Engineer: The target is riboflavin biosynthesis protein RibD from Actinacidiphila bryophytorum.

Target sequence: MRIKSRMSTSADGYVTTPAGWPALTADPAFVPGQSHGIREFLDGCEAALMGRTTFEPALNNDRWPWPDLDVFVLASHRPAGTPDHVVTESDPVRLLEAVRAANRGGDVHLIGGPRTIGTFHALGALDRLELVVLPLLFGGGMQLTPGLDPAAGLAFESQRALPGGAVEIAYSCEGSRAPLPGRPASQR

Starting minibinder sequence: MTEEQKEIKRKAKEIVLRFLEKGEPPTIEEAEIVFQFLKEVKGATDPGALEQYFHLIFVLGQTGLLD

Co-folded model of the target and the binder:
Amino acid sequence: MRIKSRMSTSADGYVTTPAGWPALTADPAFVPGQSHGIREFLDGCEAALMGRTTFEPALNNDRWPWPDLDVFVLASHRPAGTPDHVVTESDPVRLLEAVRAANRGGDVHLIGGPRTIGTFHALGALDRLELVVLPLLFGGGMQLTPGLDPAAGLAFESQRALPGGAVEIAYSCEGSRAPLPGRPASQR
Amino acid sequence: MTEEQKEIKRKAKEIVLRFLEKGEPPTIEEAEIVFQFLKEVKGATDPGALEQYFHLIFVLGQTGLLD
Repeated sequence: MRIKSRMSTSADGYVTTPAGWPALTADPAFVPGQSHGIREFLDGCEAALMGRTTFEPALNNDRWPWPDLDVFVLASHRPAGTPDHVVTESDPVRLLEAVRAANRGGDVHLIGGPRTIGTFHALGALDRLELVVLPLLFGGGMQLTPGLDPAAGLAFESQRALPGGAVEIAYSCEGSRAPLPGRPASQR
Repeated sequence: MTEEQKEIKRKAKEIVLRFLEKGEPPTIEEAEIVFQFLKEVKGATDPGALEQYFHLIFVLGQTGLLD
């Protein structure tokens, strides 16, 4: 089981446009649900983990957005109308225990929002971070950093070029083994 | 829903159905209309929610956000 997050960012480090829209939608090569490695990331996910503000819009739908996933929500109280199969907890440690107890070997998508990603990152529960760096400069918008502890290390796992000049970078969040600046891996 | 919300929904539905029928992805301006629908009609306000629901709305089997 890996708890993993994926975000697109401009080359100058913004996860939203200045208007506040997700960065990926500003890329002309973007095809919803198909491009920029989204299918590969979602493959093998058995669960979704999210905060209340990410979850609540699903309660206004006639169709359930996650028919094939177990759903786990960090919320100070269970939102009215939450289906019985959705797990809610106010304590992130208890929610993480529930995620792990229910796991059948697949991965968990830590969707967001940024504070919820930061909460599970601070617990050492975020195993993998994937960034899609777009060939765009926004000059403003939301940064990823408010959701993550800047003192925590990342270890490089992989990279690949994507169509249209984007780069996918995958990191492990295992901390103390992260490469330090000025120490190339070949010296180890 | 307000008359403004109904108009946003109608436009968003046309954009999504065109993609599903013809494979034509939204333009930037069209993506903003779909985001306006998700934000103002469905209440998806944080970046995680907006990105997640944007992907799902274009895969009709994954969401009823247009219903």

All structures and binding outcomes here come from computational prediction rather than measurement.

Is the A31K mutant predicted to match, exceed or fall short of the starting design's binding?

Analyst: It exceeds it and becomes the baseline. In the binder's second helix, Ala31 only grazes the target's Thr25. Lysine lies against that residue and hydrogen-bonds to the target backbone at Leu24, Thr25 and Asp27. Its long reach and terminal amine probably suit those carbonyls.

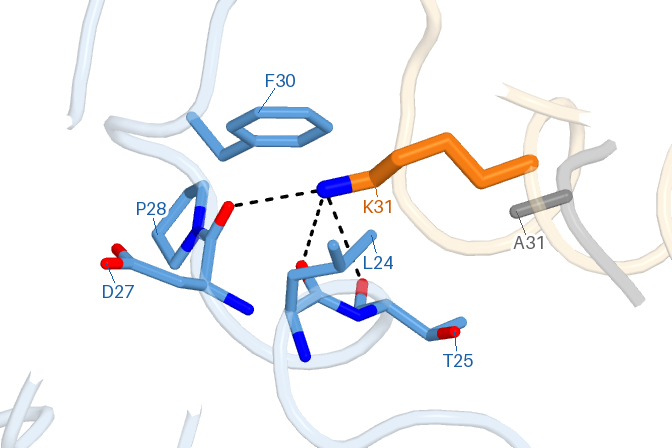
A31K near target Leu24, Thr25 and Asp27, with the old side chain gray, the new one orange and target residues blue. Each close-up shows one of several predicted models, with close polar atoms joined by dashes; a bond that most other predictions lack is treated as absent in the text.

Engineer: How does I28L stack up against the baseline on predicted binding?

Analyst: Behind it. This second-helix side chain shifts from the target's Ala26 to Thr25, and the binder's Asp46 loses hydrogen bonds elsewhere. Branching close to the backbone may fit better here.

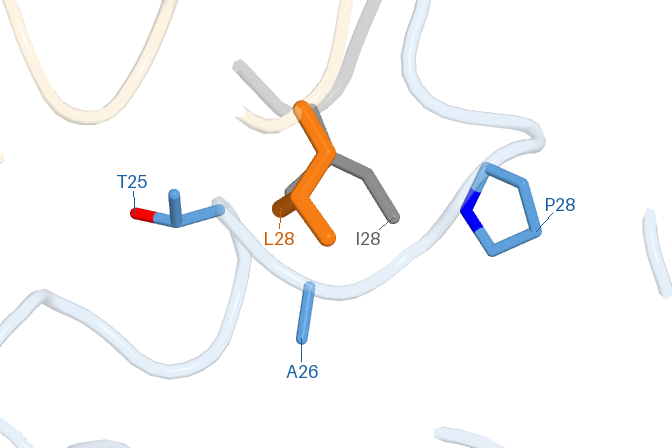
I28L beside target Thr25, Ala26 and Pro28.

Engineer: Is Y53E expected to weaken or strengthen binding?

Analyst: It weakens it sharply, leaving no reliable binding arrangement. The binder's Tyr53, in the third helix, rests against the target's Pro57, Ala58, Pro65 and Trp66 and hydrogen-bonds to nearby backbone. A carboxylate is probably a poor substitute in such nonpolar surroundings.

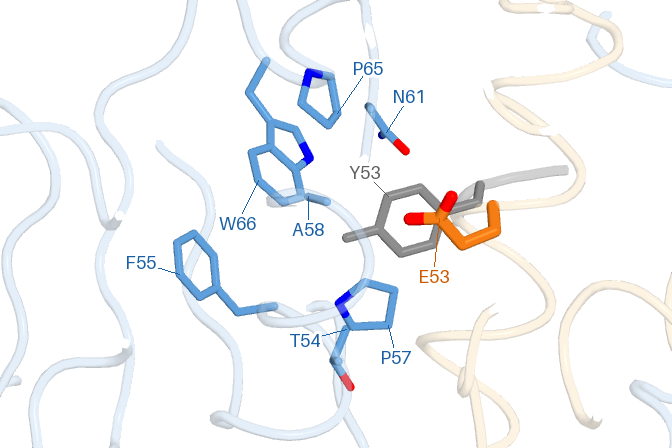
Y53E among target Pro57, Ala58, Pro65 and Trp66.

Engineer: Does G43R keep the baseline's predicted binding, beat it or fall short?

Analyst: It falls far short, with no dependable placement on the target. The binder's Gly43 only brushes target Pro57, so contacts explain little. The loop may need a backbone shape that favors glycine.

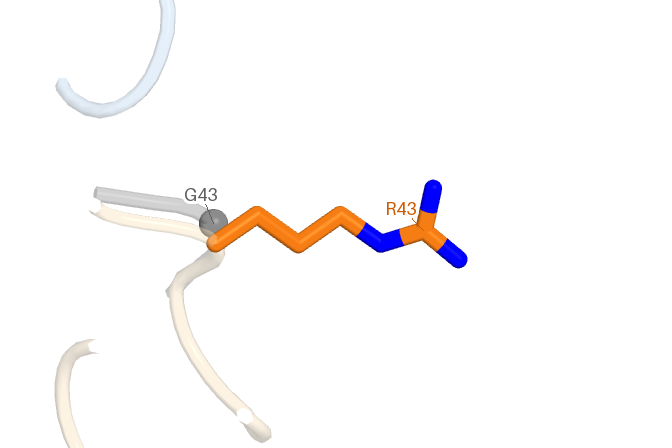
G43R overlaid on the baseline's pose, with no target residue close enough to draw.

Engineer: Where does G64D stand on modelled binding?

Analyst: Ahead, so it carries forward. Gly64, in the binder's tail, makes only glancing contact with target residues 61 to 63. Aspartate settles against the target's Arg63 and forms a salt bridge, a plausible source of the gain. The binder's Glu51 also picks up hydrogen bonds to target Ser8.

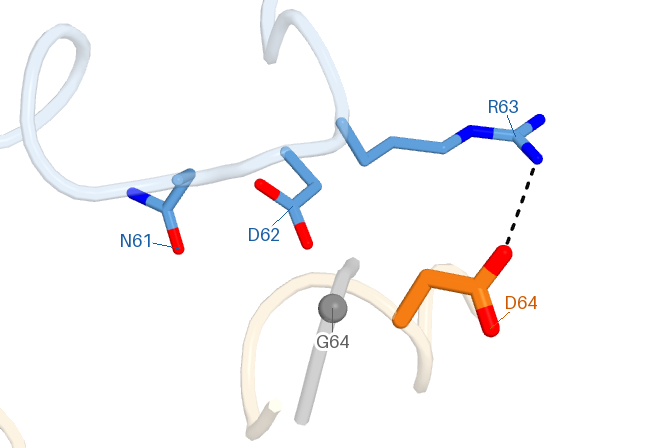
G64D beside target Asn61, Asp62 and Arg63.

Engineer: What does F54W+L60E do to predicted binding strength?

Analyst: It weakens it greatly. In the binder's third helix, Phe54 touches the target's Leu24 and Phe30, whereas tryptophan touches Phe30 and Pro32. Binder position 60 trades leucine's nonpolar contact with target Arg39 for a salt bridge. That pairing doesn't rescue the mutant, and neither change can be blamed individually.

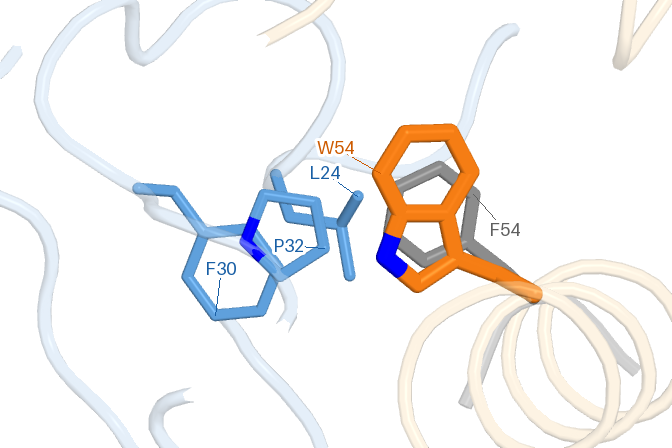
F54W near target Leu24, Phe30 and Pro32.

Engineer: Is F54M expected to retain, exceed or fall short of the baseline's binding?

Analyst: It falls short. Methionine keeps the target's Phe30 but loses Leu24, whose backbone also loses its hydrogen bond from the binder's Lys31. A flat phenyl ring seems to span this patch better than a flexible chain.

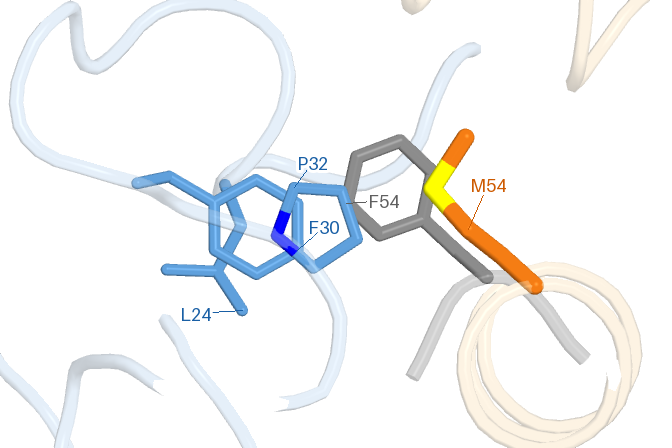
F54M near target Leu24, Phe30 and Pro32.

Engineer: How does K31T compare on predicted binding?

Analyst: Far behind. Threonine still touches the target's Thr25, but lysine's hydrogen bonds to the backbone of Leu24, Thr25 and Asp27 vanish. Like the original alanine, it appears too short to make them.

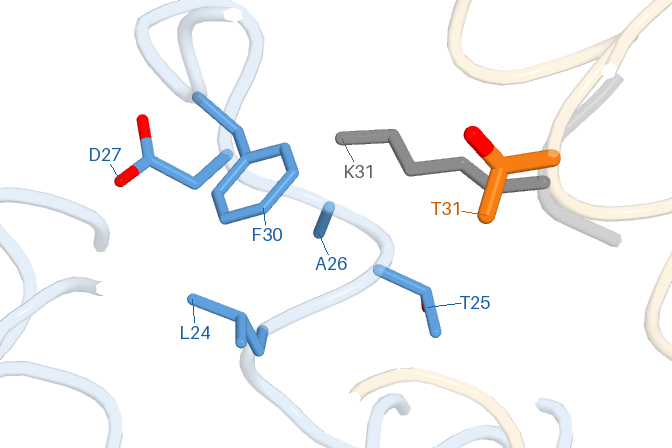
K31T beside target Leu24, Thr25 and Asp27.

Engineer: Does F58L weaken or strengthen modelled binding?

Analyst: Neither; it's about steady, and the baseline stays. Leucine preserves this third-helix position's contact with the target's Phe30. Although some contacts elsewhere drop away, a nonpolar side chain without a ring seems sufficient.

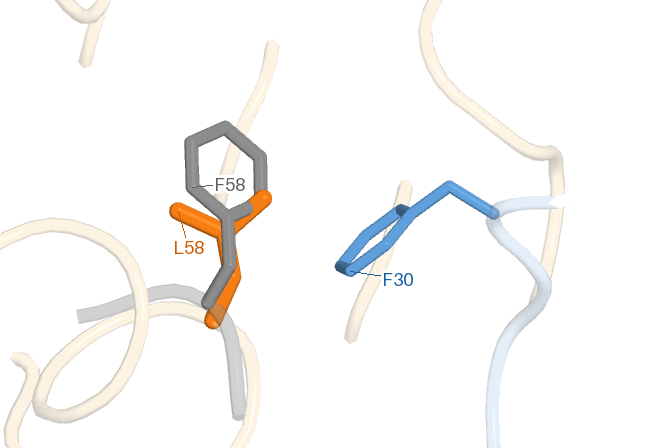
F58L next to target Phe30.

Engineer: Would D46L be predicted to match, surpass or trail the baseline?

Analyst: It trails badly, and no credible complex emerges. Asp46, just before the binder's third helix, hydrogen-bonds to the target's Thr54. Leucine's side chain cannot do that, and may also remove a stabilizing cap from the start of the helix.

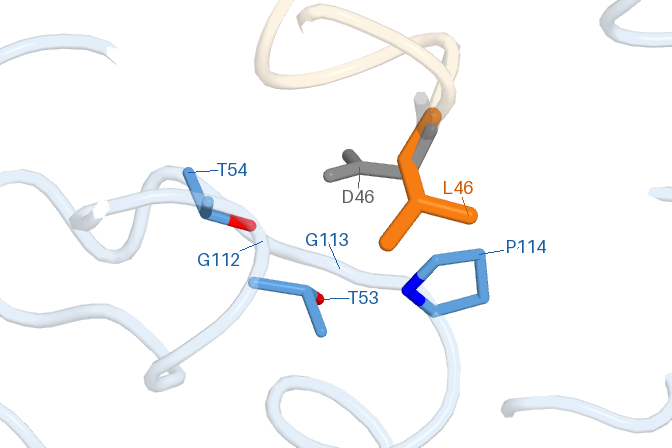
D46L overlaid on the baseline's pose near target Thr53, Thr54 and Gly113.

Engineer: How does F54P stack up on expected binding?

Analyst: Far behind, without a trustworthy pose. The ring that meets the target's Leu24 and Phe30 is gone. Proline also lacks the backbone NH needed mid-helix, so it probably distorts the binder's third helix.

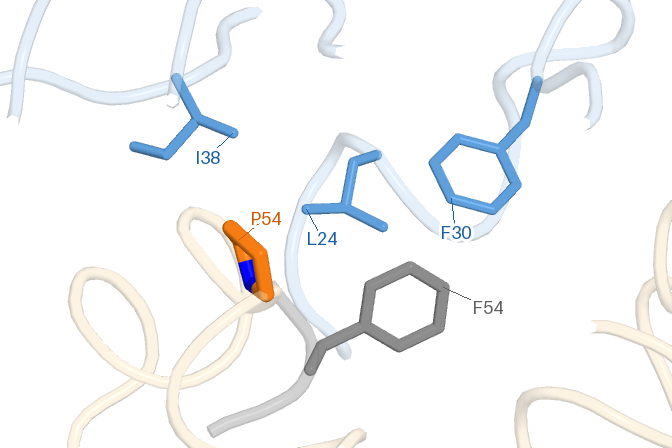
F54P overlaid on the baseline's pose near target Leu24, Phe30 and Ile38.

Engineer: Is P47V predicted to loosen or tighten binding?

Analyst: It tightens it, giving a new baseline. At the start of the binder's third helix, proline touches the target's Thr16 and Met142. Valine keeps Thr16 and exchanges Met142 for Pro22 and Pro114, while the binder's Asp46 gains a hydrogen bond to target Thr53. The branched side chain likely fills this recess better.

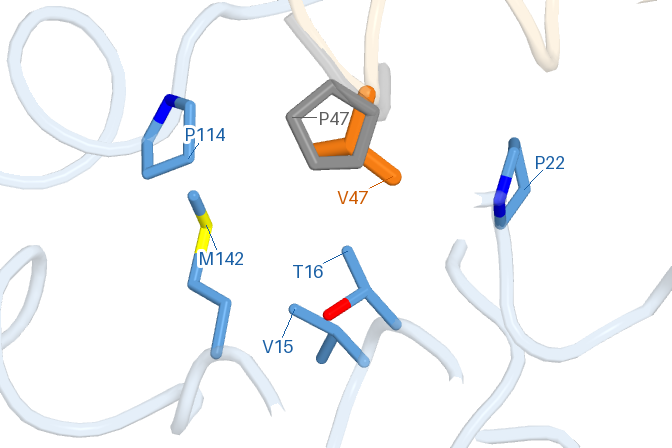
P47V among target Thr16, Pro22, Pro114 and Met142.

Engineer: Does E51K retain, exceed or fall short of that baseline's computed binding?

Analyst: It falls short. Glu51, in the binder's third helix, lies against the target's Pro22 and Leu24. Lysine keeps Leu24 and hydrogen-bonds to the backbone of Arg6, but leaves Pro22, and the binder's Asp46 loses contacts with target Thr54. Positive charge near Arg6 may be unfavorable.

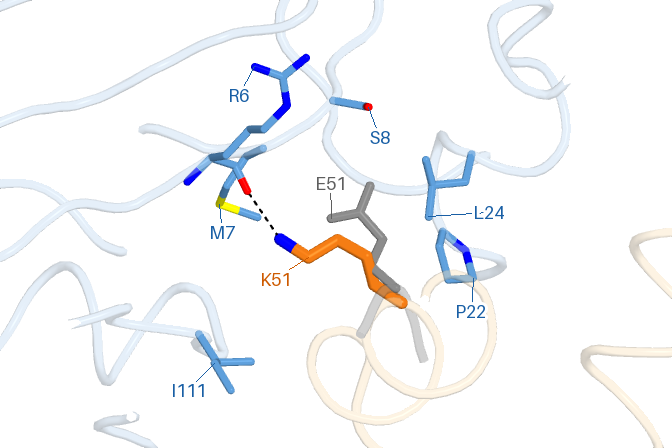
E51K near target Arg6, Ser8, Pro22 and Leu24.

Engineer: Where does F19Y+E30D rank on predicted binding?

Analyst: Ahead, and both changes carry forward. In the binder's first helix, Phe19 meets the target's Phe30, Val31 and Pro32. Tyrosine gives up Phe30 but adds a hydrogen bond to the backbone of Pro32. Binder position 30, in the second helix, has no consistent target contact with either acid. The new hydroxyl is a plausible contributor, but no mutant separates the changes.

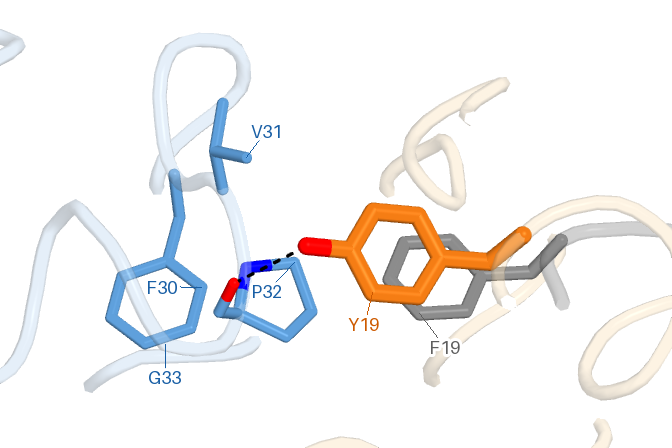
F19Y beside target Phe30, Val31 and Pro32.

Engineer: Should we expect L50Q to weaken or strengthen binding?

Analyst: The prediction is weaker binding. Both side chains touch the target's Trp21 and Pro22 from the third helix, but a polar amide probably suits those rings less than leucine does. The binder's Tyr19 also loses its hydrogen bond to target Pro32.

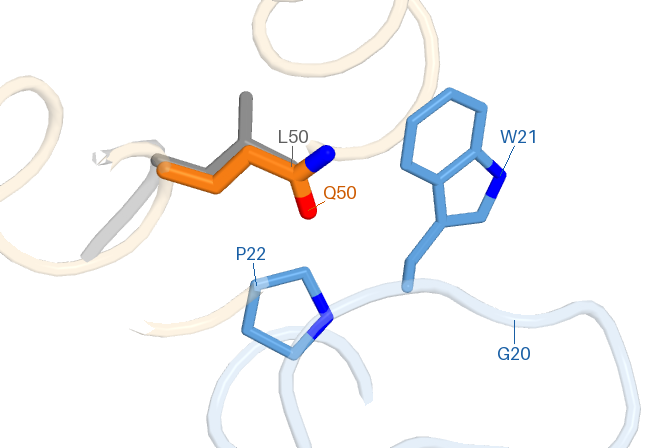
L50Q against target Trp21 and Pro22.

Engineer: Does Q62R match, beat or trail the baseline's modelled binding?

Analyst: It roughly matches it and isn't adopted. Gln62, in the binder's tail, hydrogen-bonds to the backbone of target Pro65, and arginine reaches that of Trp64 as well. The binder's Tyr19 meanwhile loses its hold on target Val31 and Pro32, which may offset the gain.

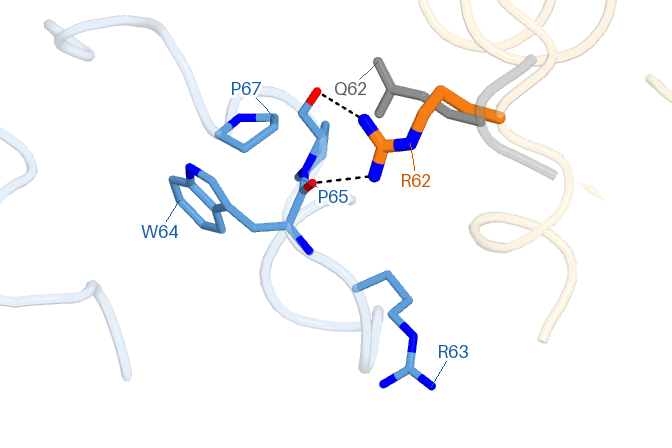
Q62R beside target Trp64 and Pro65.

Engineer: How does I28V compare on predicted binding?

Analyst: Roughly level, so isoleucine stays. Valine keeps the same contacts with the target's Ala26 and Pro28. Both residues branch at the beta carbon, unlike leucine, which suggests that shape matters more than size here.

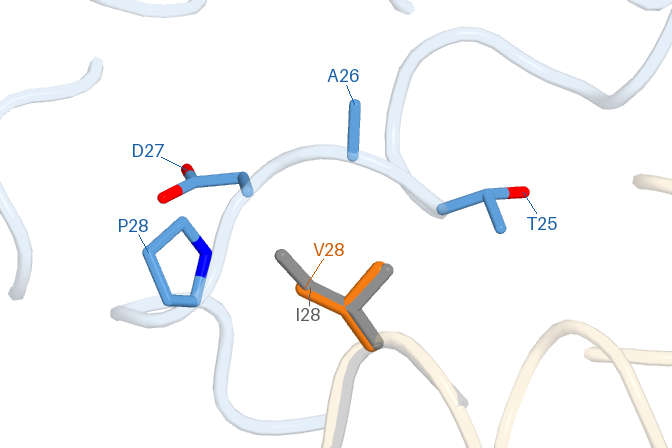
I28V against target Ala26 and Pro28.

Engineer: Does Y53D weaken or strengthen predicted binding?

Analyst: It weakens it. Tyrosine touches the target's Pro57 and Pro65 and hydrogen-bonds to the backbone of Ala58, while aspartate makes no lasting target contact. As with glutamate, an acid seems unable to replace the ring.

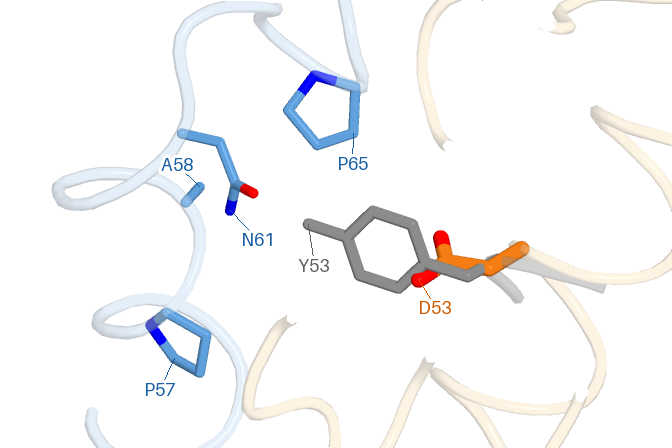
Y53D near target Pro57, Ala58 and Pro65.

Engineer: Which design comes out best overall?

Analyst: The one carrying F19Y+E30D+A31K+P47V+G64D. Its predicted binding is far better than the starting design's, and its interface is modelled with confidence.

Final sequence: MTEEQKEIKRKAKEIVLRYLEKGEPPTIEDKEIVFQFLKEVKGATDVGALEQYFHLIFVLGQTDLLD

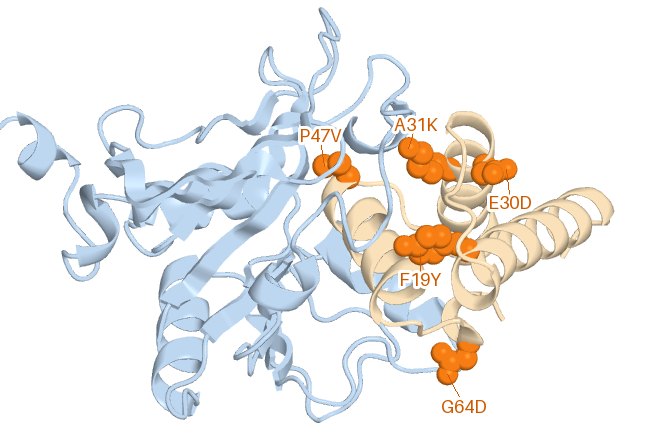
The final complex, with the target pale blue, the binder pale orange and side chains that differ from the start as orange spheres.

Engineer: What does this target want from a binder?

Analyst: The predictions favor a largely nonpolar third helix: Val47 by the target's Pro22 and Pro114, Leu50 against Trp21, Tyr53 against Pro57 and Pro65, and Phe54 across Leu24 and Phe30. Binder position 28 prefers a beta-branched residue, while 58 tolerates leucine and 62 arginine.

They also favor well-placed polar groups: the binder's Lys31 reaching the target backbone around Thr25, Asp46 bonding to Thr53 and Thr54, Glu51 to Ser8, and Asp64 pairing with Arg63. The binder's Tyr19 may help at target Pro32, though it appears only together with E30D.

On the binder, the predictions argue against acids at 53, short side chains at 31, leucine at 28 or 46, glutamine at 50, lysine at 51, methionine or proline at 54, the combination F54W+L60E, and arginine in place of Gly43.